# Nanobody substitutions against a guanylate cyclase domain-containing protein

The target is a guanylate cyclase domain-containing protein from the Terrabacteria group.

Target sequence, possibly a single domain: MQTELPTGTVTFLFTDVEESTRLLAELGTAEYAEALQGHRVVIRAALATHGGSEVDTQGDAFFCAFASARAAVACAETVQSSLAAGPIRVRIGIHTGEALVVDHHYVGID

Starting nanobody, numbered sequentially along the chain: QVQLQESGGGLVQPGGSLRLSCAASGTDVRLLALGWYRQAPGKERELVASIYTEEEINYAESVEGRFTISRDNVKNTLYLQMNSLKPEDTAMYYCRDFVHGSWGQGTQVTVSS

Co-folded model of the target and the binder:
């Protein structure tokens, strides 16, 4: 799942599971864990399809990078449509900026 | 939306083999996280095997080494190869899509002499 991180003008994509505390309470630990892992599969498959890089993933949040804003938007559309009929809903933020990679990490980005 | 249809169950002798299939429709199987569950009479439904990626596969202890989960991305189908079957493997087997919470209708596996 590792892809070279883009540099220069980069478009970032962030995801976060909506209402995760309520979903955990509604579904229970086992069913929530299955759904959460399923949503990670969706996001990673969408990244592969659209040429995105997984920069970091913490719990129910993804931080991803694309060389193109168009690719990031297409990825977001794939994620949202693929998750639509299930219990997990995500918020997606997209931001374009200048970024430098040092030792496989982005430096100085907001 | 996503539909799952199991097939391949049947009656088999102890020590025999069966391959279950779960045909998915409505989405690409690569956008799904999938698993097999089983439910024996009087028992709760239990996870048998799951596949999130080709490198992220889990098995119940009771079937590890005997069962193999796999998928065919061209045929959009999940498989469960069941070898060295035992009477305790007798159950209704269900395919599950973890992304949407969908279940198939189930296919019966009966291991008996």
């Amino acid at each position: 799942m590792q892809t070279e991180l883009p540099t220069g003008t980069v478009t970032f994509l962030f995801t976060d599971v909506e209402e995760s505390t309520r979903l955990l309470a509604e579904l229970g630990t086992a069913e929530y864990a299955e759904a959460l892992q399923g949503h990670r599969v969706v996001i990673r498959a969408a990244l592969a399809t659209h040429g995105g890089s997984e920069v970091d993933t913490q719990g129910d949040a993804f931080f991803c990078a694309f060389a193109s804003a168009r690719a990031a938007v297409a990825c977001a559309e794939t994620v949202q449509s693929s998750l639509a009929a299930g219990p997990i809903r995500v918020r997606i933020g997209i931001h374009t900026g200048e970024a430098l990679v040092v030792d496989h990490h982005y430096v100085g980005i907001d | 939306q996503v539909q799952l249809q199991e097939s391949g169950g049947g009656l088999v002798q102890p020590g025999g083999s069966l391959r279950l299939s779960c045909a998915a429709s409505g989405t690409d199987v690569r956008l799904l996280a999938l698993g097999w569950y089983r439910q024996a009479p009087g028992k709760e439904r239990e996870l048998v095997a799951s596949i999130y990626t080709e490198e992220e596969i889990n098995y119940a202890e009771s079937v590890e080494g005997r069962f193999t989960i796999s998928r065919d991305n061209v045929k959009n189908t999940l498989y469960l190869q069941m070898n060295s079957l035992k009477p305790e493997d007798t159950a209704m087997y269900y395919c599950r899509d973890f992304v949407h919470g969908s279940w198939g209708q189930g296919t019966q596996v009966t291991v008996s002499s």

Every structure and outcome here is computed, and no binding has been measured.

## p.Leu31Val

What happens when the binder's Leu31, in CDR1, is shortened to valine?

Prediction: The mutant is expected to be a much weaker binder than the starting design. Leu31 only grazes target Val41, Val42, Ala45 and Ser82, yet with valine the model finds no reliable placement for the nanobody. This helical surface may need a longer side chain to reach it.

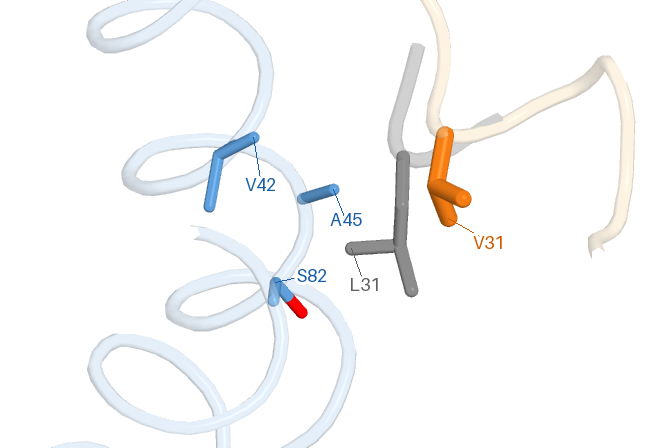
The p.Leu31Val substitution near target Val42, Ala45 and Ser82, with the old side chain gray, the new one orange and target residues blue. These views use one predicted model apiece and draw its polar contacts as dashes; the description keeps to bonds found in a majority of the models.

## p.Tyr52Trp

How does tryptophan fare in place of the binder's Tyr52, in CDR2?

Prediction: It scores level with the starting design, which remains the running best. Either ring rests on target Gln37 and Val41. Elsewhere, binder Leu31 gains contact with target Thr78, while binder framework residue Tyr37 loses its hydrogen bond to target Glu34.

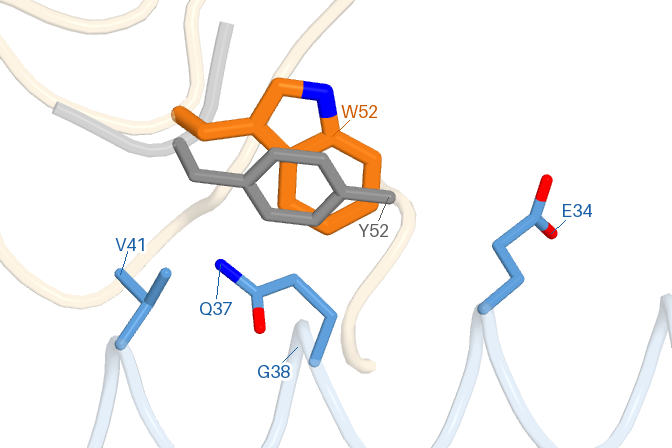
The p.Tyr52Trp substitution with target Glu34, Gln37, Gly38 and Val41.

## p.Gly101Leu

What does a leucine do at the binder's Gly101, in CDR3?

Prediction: The substitution is expected to help, and this mutant becomes the running best. Glycine makes no lasting contact, whereas leucine lies against target Leu27, Ala35 and Pro87, probably covering nonpolar surface that was left open. Binder His100 also gains a hydrogen bond to the backbone of target Ala84.

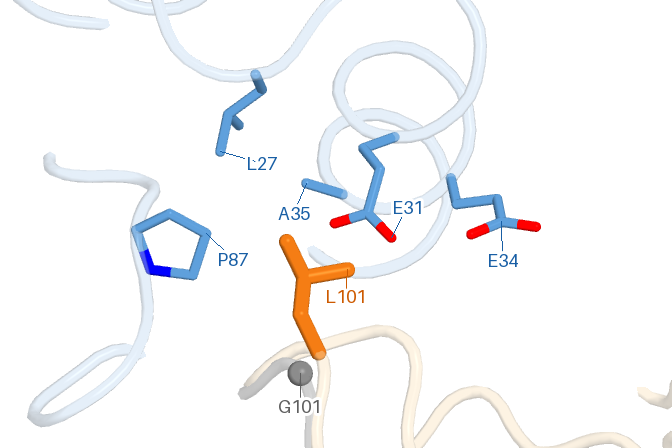
The p.Gly101Leu substitution with target Leu27, Glu31, Glu34, Ala35 and Pro87.

## p.His100Tyr

Next door in CDR3, what follows when binder His100 becomes tyrosine?

Prediction: The mutant scores below the running best and is dropped. Histidine hydrogen-bonds to the backbone of target Ser82 and Ala84 and sits against Ala85 and Gly86; tyrosine keeps only the Ser82 and Ala85 contacts. Binder Tyr52 loses target Val41, and binder Leu101 trades target Leu27 for Glu31. The longer side chain seems to fit less well where this target helix turns into a loop.

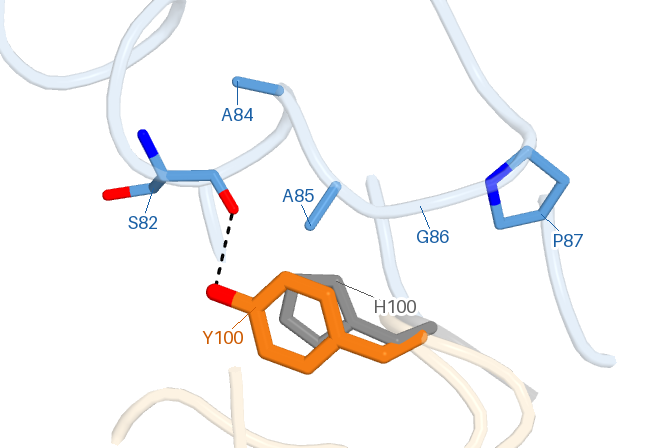
The p.His100Tyr substitution with target Ser82, Ala84, Ala85, Gly86 and Pro87.

## p.Leu31Phe

Back in CDR1, what if binder Leu31 becomes phenylalanine?

Prediction: This mutant is expected to be a stronger binder and takes over as the running best. Leucine by now rests on target Thr78, while the ring spans Ala45, Ala46, Thr78 and Ser82. These small helical residues plausibly leave room for a large hydrophobic group, which would also fit valine's poor showing. Binder Leu101 additionally picks up target Glu31.

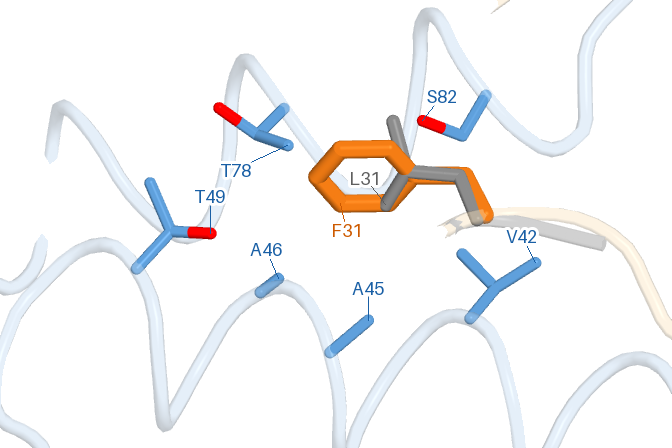
The p.Leu31Phe substitution with target Val42, Ala45, Ala46, Thr49, Thr78 and Ser82.

## p.Phe98Ser

What comes of exchanging the binder's Phe98, in CDR3, for serine?

Prediction: The mutant scores above the running best and replaces it. Phenylalanine lies against target Glu34; serine keeps that contact and adds a hydrogen bond. Binder Leu101 now reaches target Glu34 too, though binder Tyr37 loses its hydrogen bond there. Either the new bond or the removal of bulk beside a charged group could explain the gain.

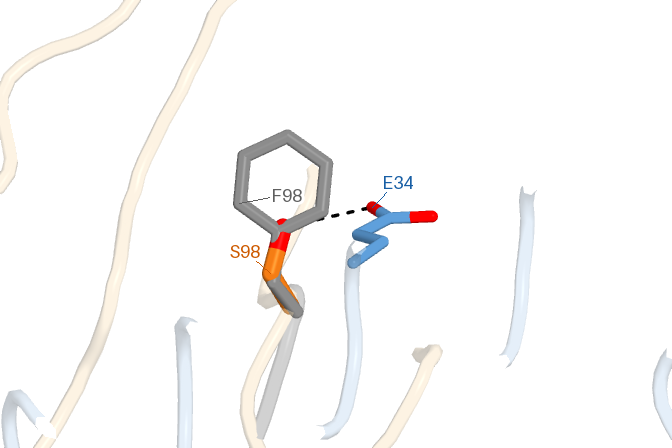
The p.Phe98Ser substitution with target Glu34.

## p.Leu32His

How does histidine do at the binder's Leu32, in CDR1?

Prediction: It is expected to hurt, so leucine stays. Both residues merely brush target Val41. Binder Phe31 gains target Thr49, and binder Glu56 loses its hydrogen bond to target Gln37, but these shifts offer no clear explanation.

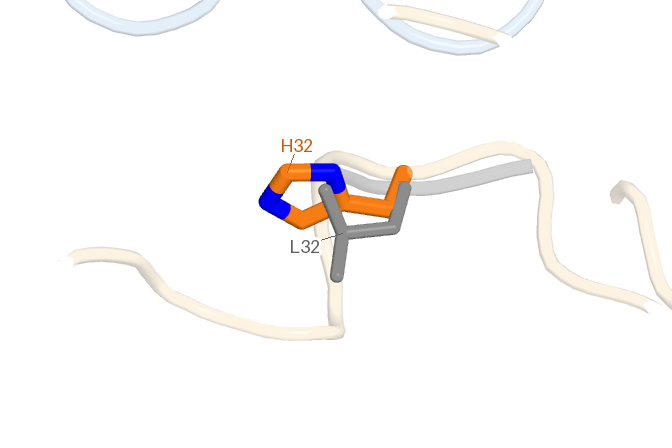
The p.Leu32His substitution, with no target residue near enough to be drawn.

## p.Ser98Tyr

What if binder Ser98 becomes tyrosine, which also carries a hydroxyl?

Prediction: The mutant is expected to be a weaker binder than the running best and is set aside. Tyrosine presses against target Glu34 without serine's hydrogen bond, and the bond from binder Glu56 to target Gln37 disappears. As with phenylalanine, a large ring seems ill suited here.

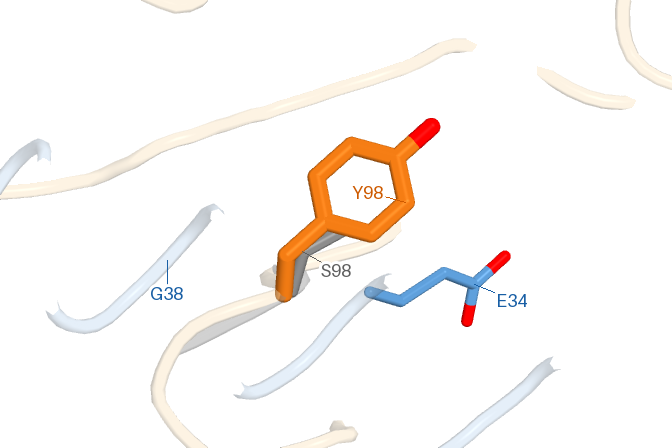
The p.Ser98Tyr substitution with target Glu34 and Gly38.

## p.Ser98Gly

And what if binder position 98 has no side chain at all?

Prediction: Glycine scores about even with the running best, which keeps serine. It makes only glancing contact with target Glu34, Ala35 and Gly38. Since the hydrogen bond can go without evident cost, serine's advantage over the rings probably comes mainly from being small.

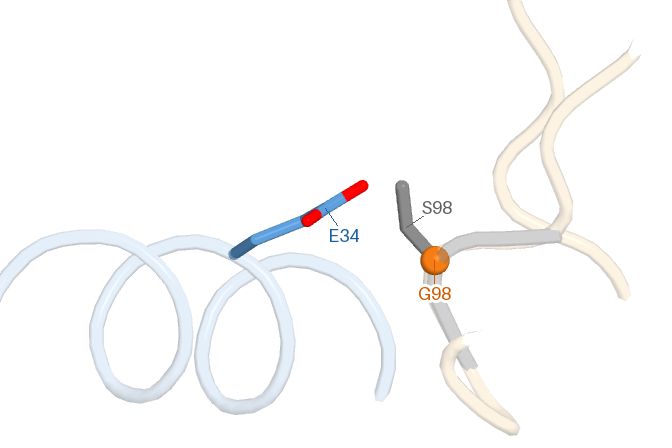
The p.Ser98Gly substitution with target Glu34.

## p.Arg30His

What is the effect of histidine at the binder's Arg30, in CDR1?

Prediction: Little change is expected, and the substitution is not kept. Arginine skims target Val41, Ala45 and Thr49, while histidine settles on Ala45. Arginine has no salt bridge here to lose, which may explain the tolerance.

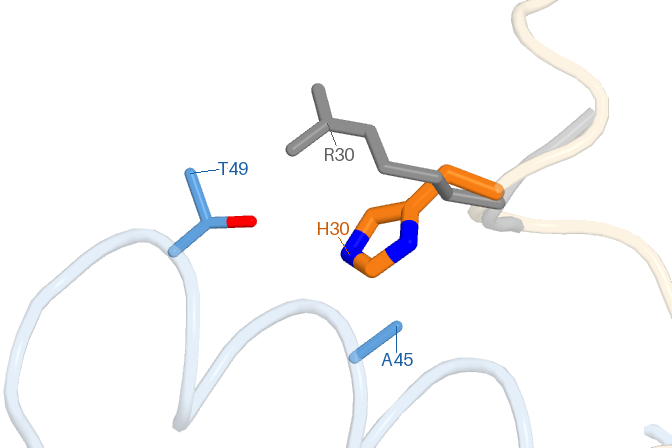
The p.Arg30His substitution with target Ala45 and Thr49.

## p.Ser98Glu

How does the design respond to glutamate in place of binder Ser98?

Prediction: The mutant scores far below the running best and is discarded. Serine's hydrogen bond gives way to a negative charge beside target Glu34. That target residue loses its salt bridge with binder Arg96 and its contact with binder Leu101, although it gains a hydrogen bond from binder Tyr52. Repulsion between the carboxylates is the likely cause.

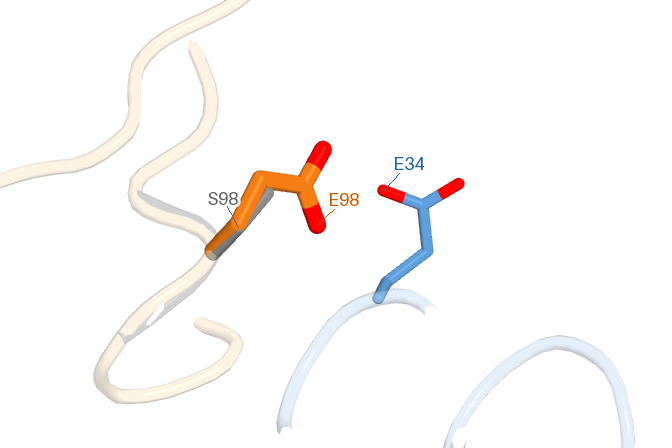
The p.Ser98Glu substitution with target Glu34.

## p.Glu56Thr

What happens when the binder's Glu56, in CDR2, becomes threonine?

Prediction: The substitution is expected neither to help nor to hurt, and glutamate stays. The shorter threonine gives up the hydrogen bond to target Gln37 and finds no consistent partner. That bond appears dispensable, so its loss is unlikely to account for p.Leu32His or p.Ser98Tyr.

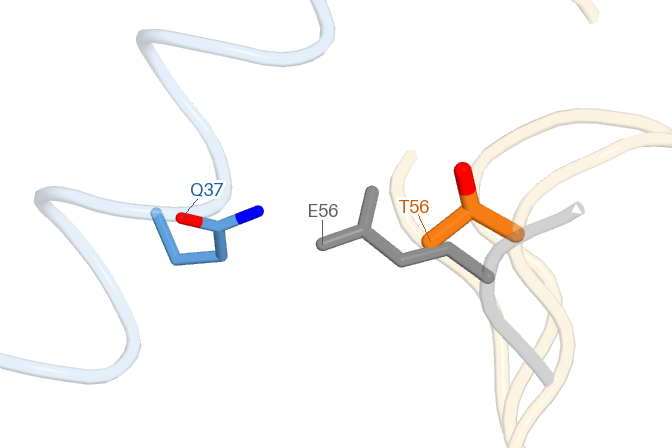
The p.Glu56Thr substitution with target Gln37.

## p.Leu32Ile

How does isoleucine compare with leucine at binder position 32?

Prediction: The two score alike, leaving the running best unchanged. Each just grazes target Val41. Binder Phe31 gains target Thr49 and binder Val99 gains target Leu83, while binder Glu56 loses its bond to target Gln37. Histidine caused similar shifts yet scored lower, hinting that this position prefers an aliphatic residue, perhaps to support the binder's own loop.

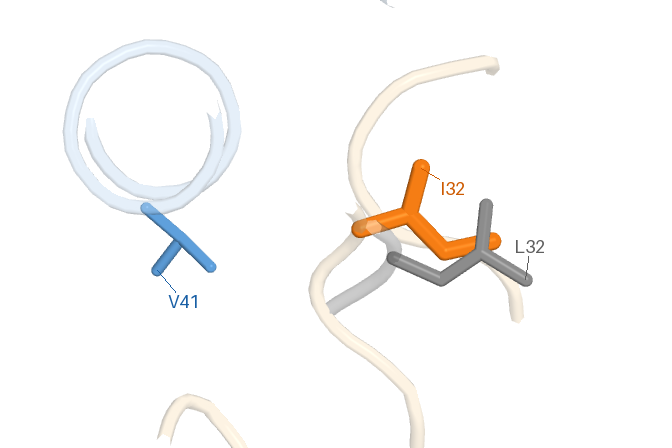
The p.Leu32Ile substitution with target Val41.

## p.Phe31Met

What does a flexible methionine do in place of binder Phe31?

Prediction: The mutant is expected to bind about as well as the running best, which retains phenylalanine. In this comparison the ring contacts target Ala45, Thr78 and Ser82, and methionine covers these plus Val42 and Ala46. Hydrophobic reach seems to matter more than aromatic character.

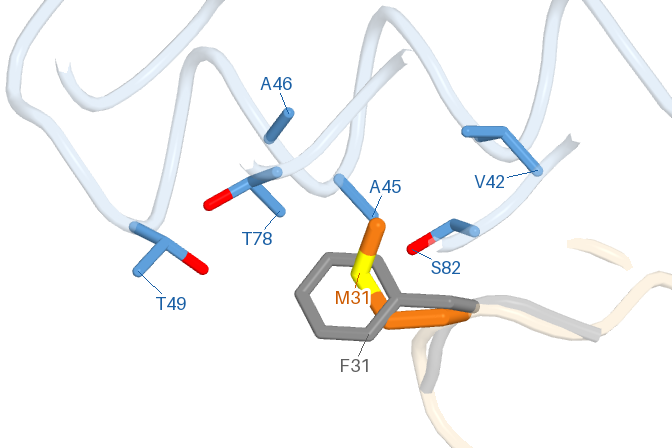
The p.Phe31Met substitution with target Val42, Ala45, Ala46, Thr49, Thr78 and Ser82.

## p.Arg30Met

What if binder Arg30 becomes methionine, long but uncharged?

Prediction: It scores on a par with the running best and is not adopted. Methionine brushes target Val41, Ala45 and Thr49 just as arginine does, suggesting that the positive charge contributes little.

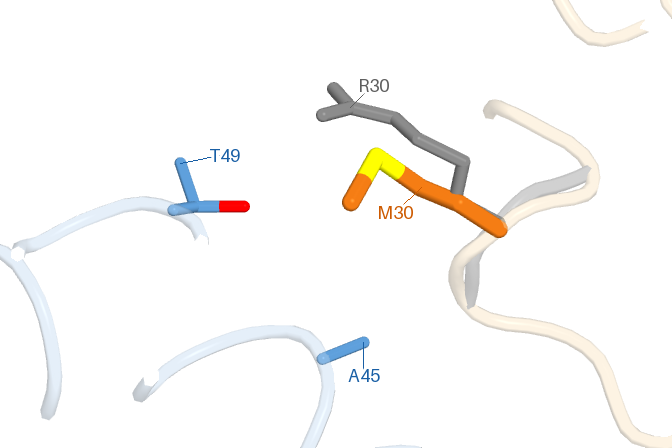
The p.Arg30Met substitution with target Ala45 and Thr49.

## p.Arg30Leu

How does a branched leucine fare at binder position 30?

Prediction: No appreciable change is expected, so arginine remains. Leucine exchanges arginine's light contacts for firmer packing on target Ala45, and binder Glu56 loses its bond to target Gln37. Position 30 seems too peripheral for these differences to count.

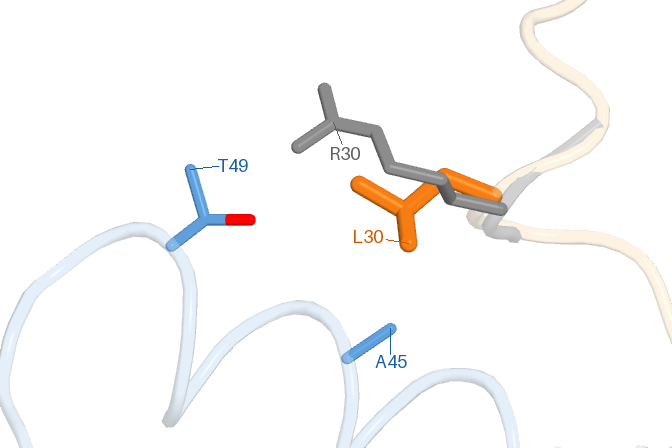
The p.Arg30Leu substitution with target Ala45 and Thr49.

## p.Leu101Phe

What results when binder Leu101, in CDR3, is enlarged to phenylalanine?

Prediction: The mutant scores much the same as the running best, and leucine is kept. Both side chains lie against target Leu27, Glu31, Glu34, Ala35 and Pro87, although with the ring, binder Arg96 loses its salt bridge to target Glu31. Leucine apparently covers this patch well enough already.

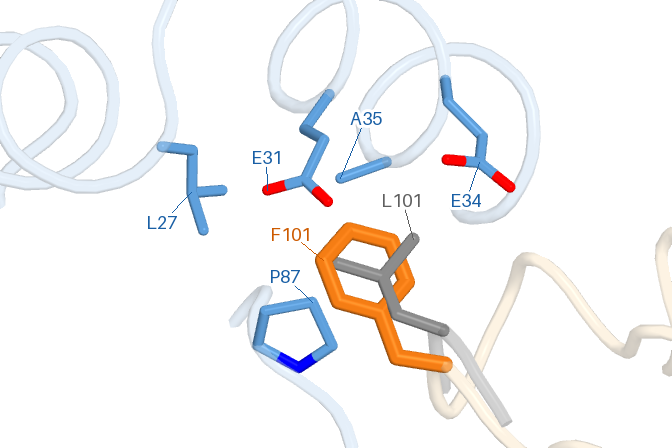
The p.Leu101Phe substitution with target Leu27, Glu31, Glu34, Ala35 and Pro87.

## The resulting design

The overall best carries p.Gly101Leu, p.Leu31Phe and p.Phe98Ser. It is expected to be a much stronger binder than the starting design, and its interface is modelled with confidence.

Final sequence: QVQLQESGGGLVQPGGSLRLSCAASGTDVRFLALGWYRQAPGKERELVASIYTEEEINYAESVEGRFTISRDNVKNTLYLQMNSLKPEDTAMYYCRDSVHLSWGQGTQVTVSS

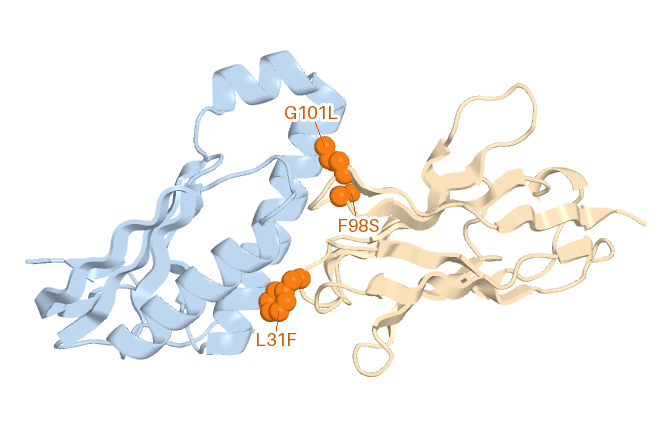
The whole final complex, with the target pale blue, the binder pale orange and the side chains that differ from the start as orange spheres.

## What this target wants from a binder

The predictions favor large hydrophobic side chains at two binder positions: phenylalanine or methionine at 31, against target Ala45, Thr78 and Ser82, and leucine or phenylalanine at 101, against target Leu27, Ala35 and Pro87. They favor a small residue at binder 98, serine or glycine, beside target Glu34. At binder 100 they prefer histidine, which bonds to the backbone of target Ser82 and Ala84.

The modelled interface also rests on salt bridges from binder Arg96 to target Glu31 and Glu34, and on binder Ala33 and Val99 packing along the target helix around Val41, though none of these binder residues was varied. Binder position 52 accepts tyrosine or tryptophan, and positions 30 and 56 tolerate the substitutions tried.

In the binder, the predictions argue against histidine at 32, an aromatic ring at 98 and tyrosine at 100, and most strongly against valine at 31 or a negative charge at 98.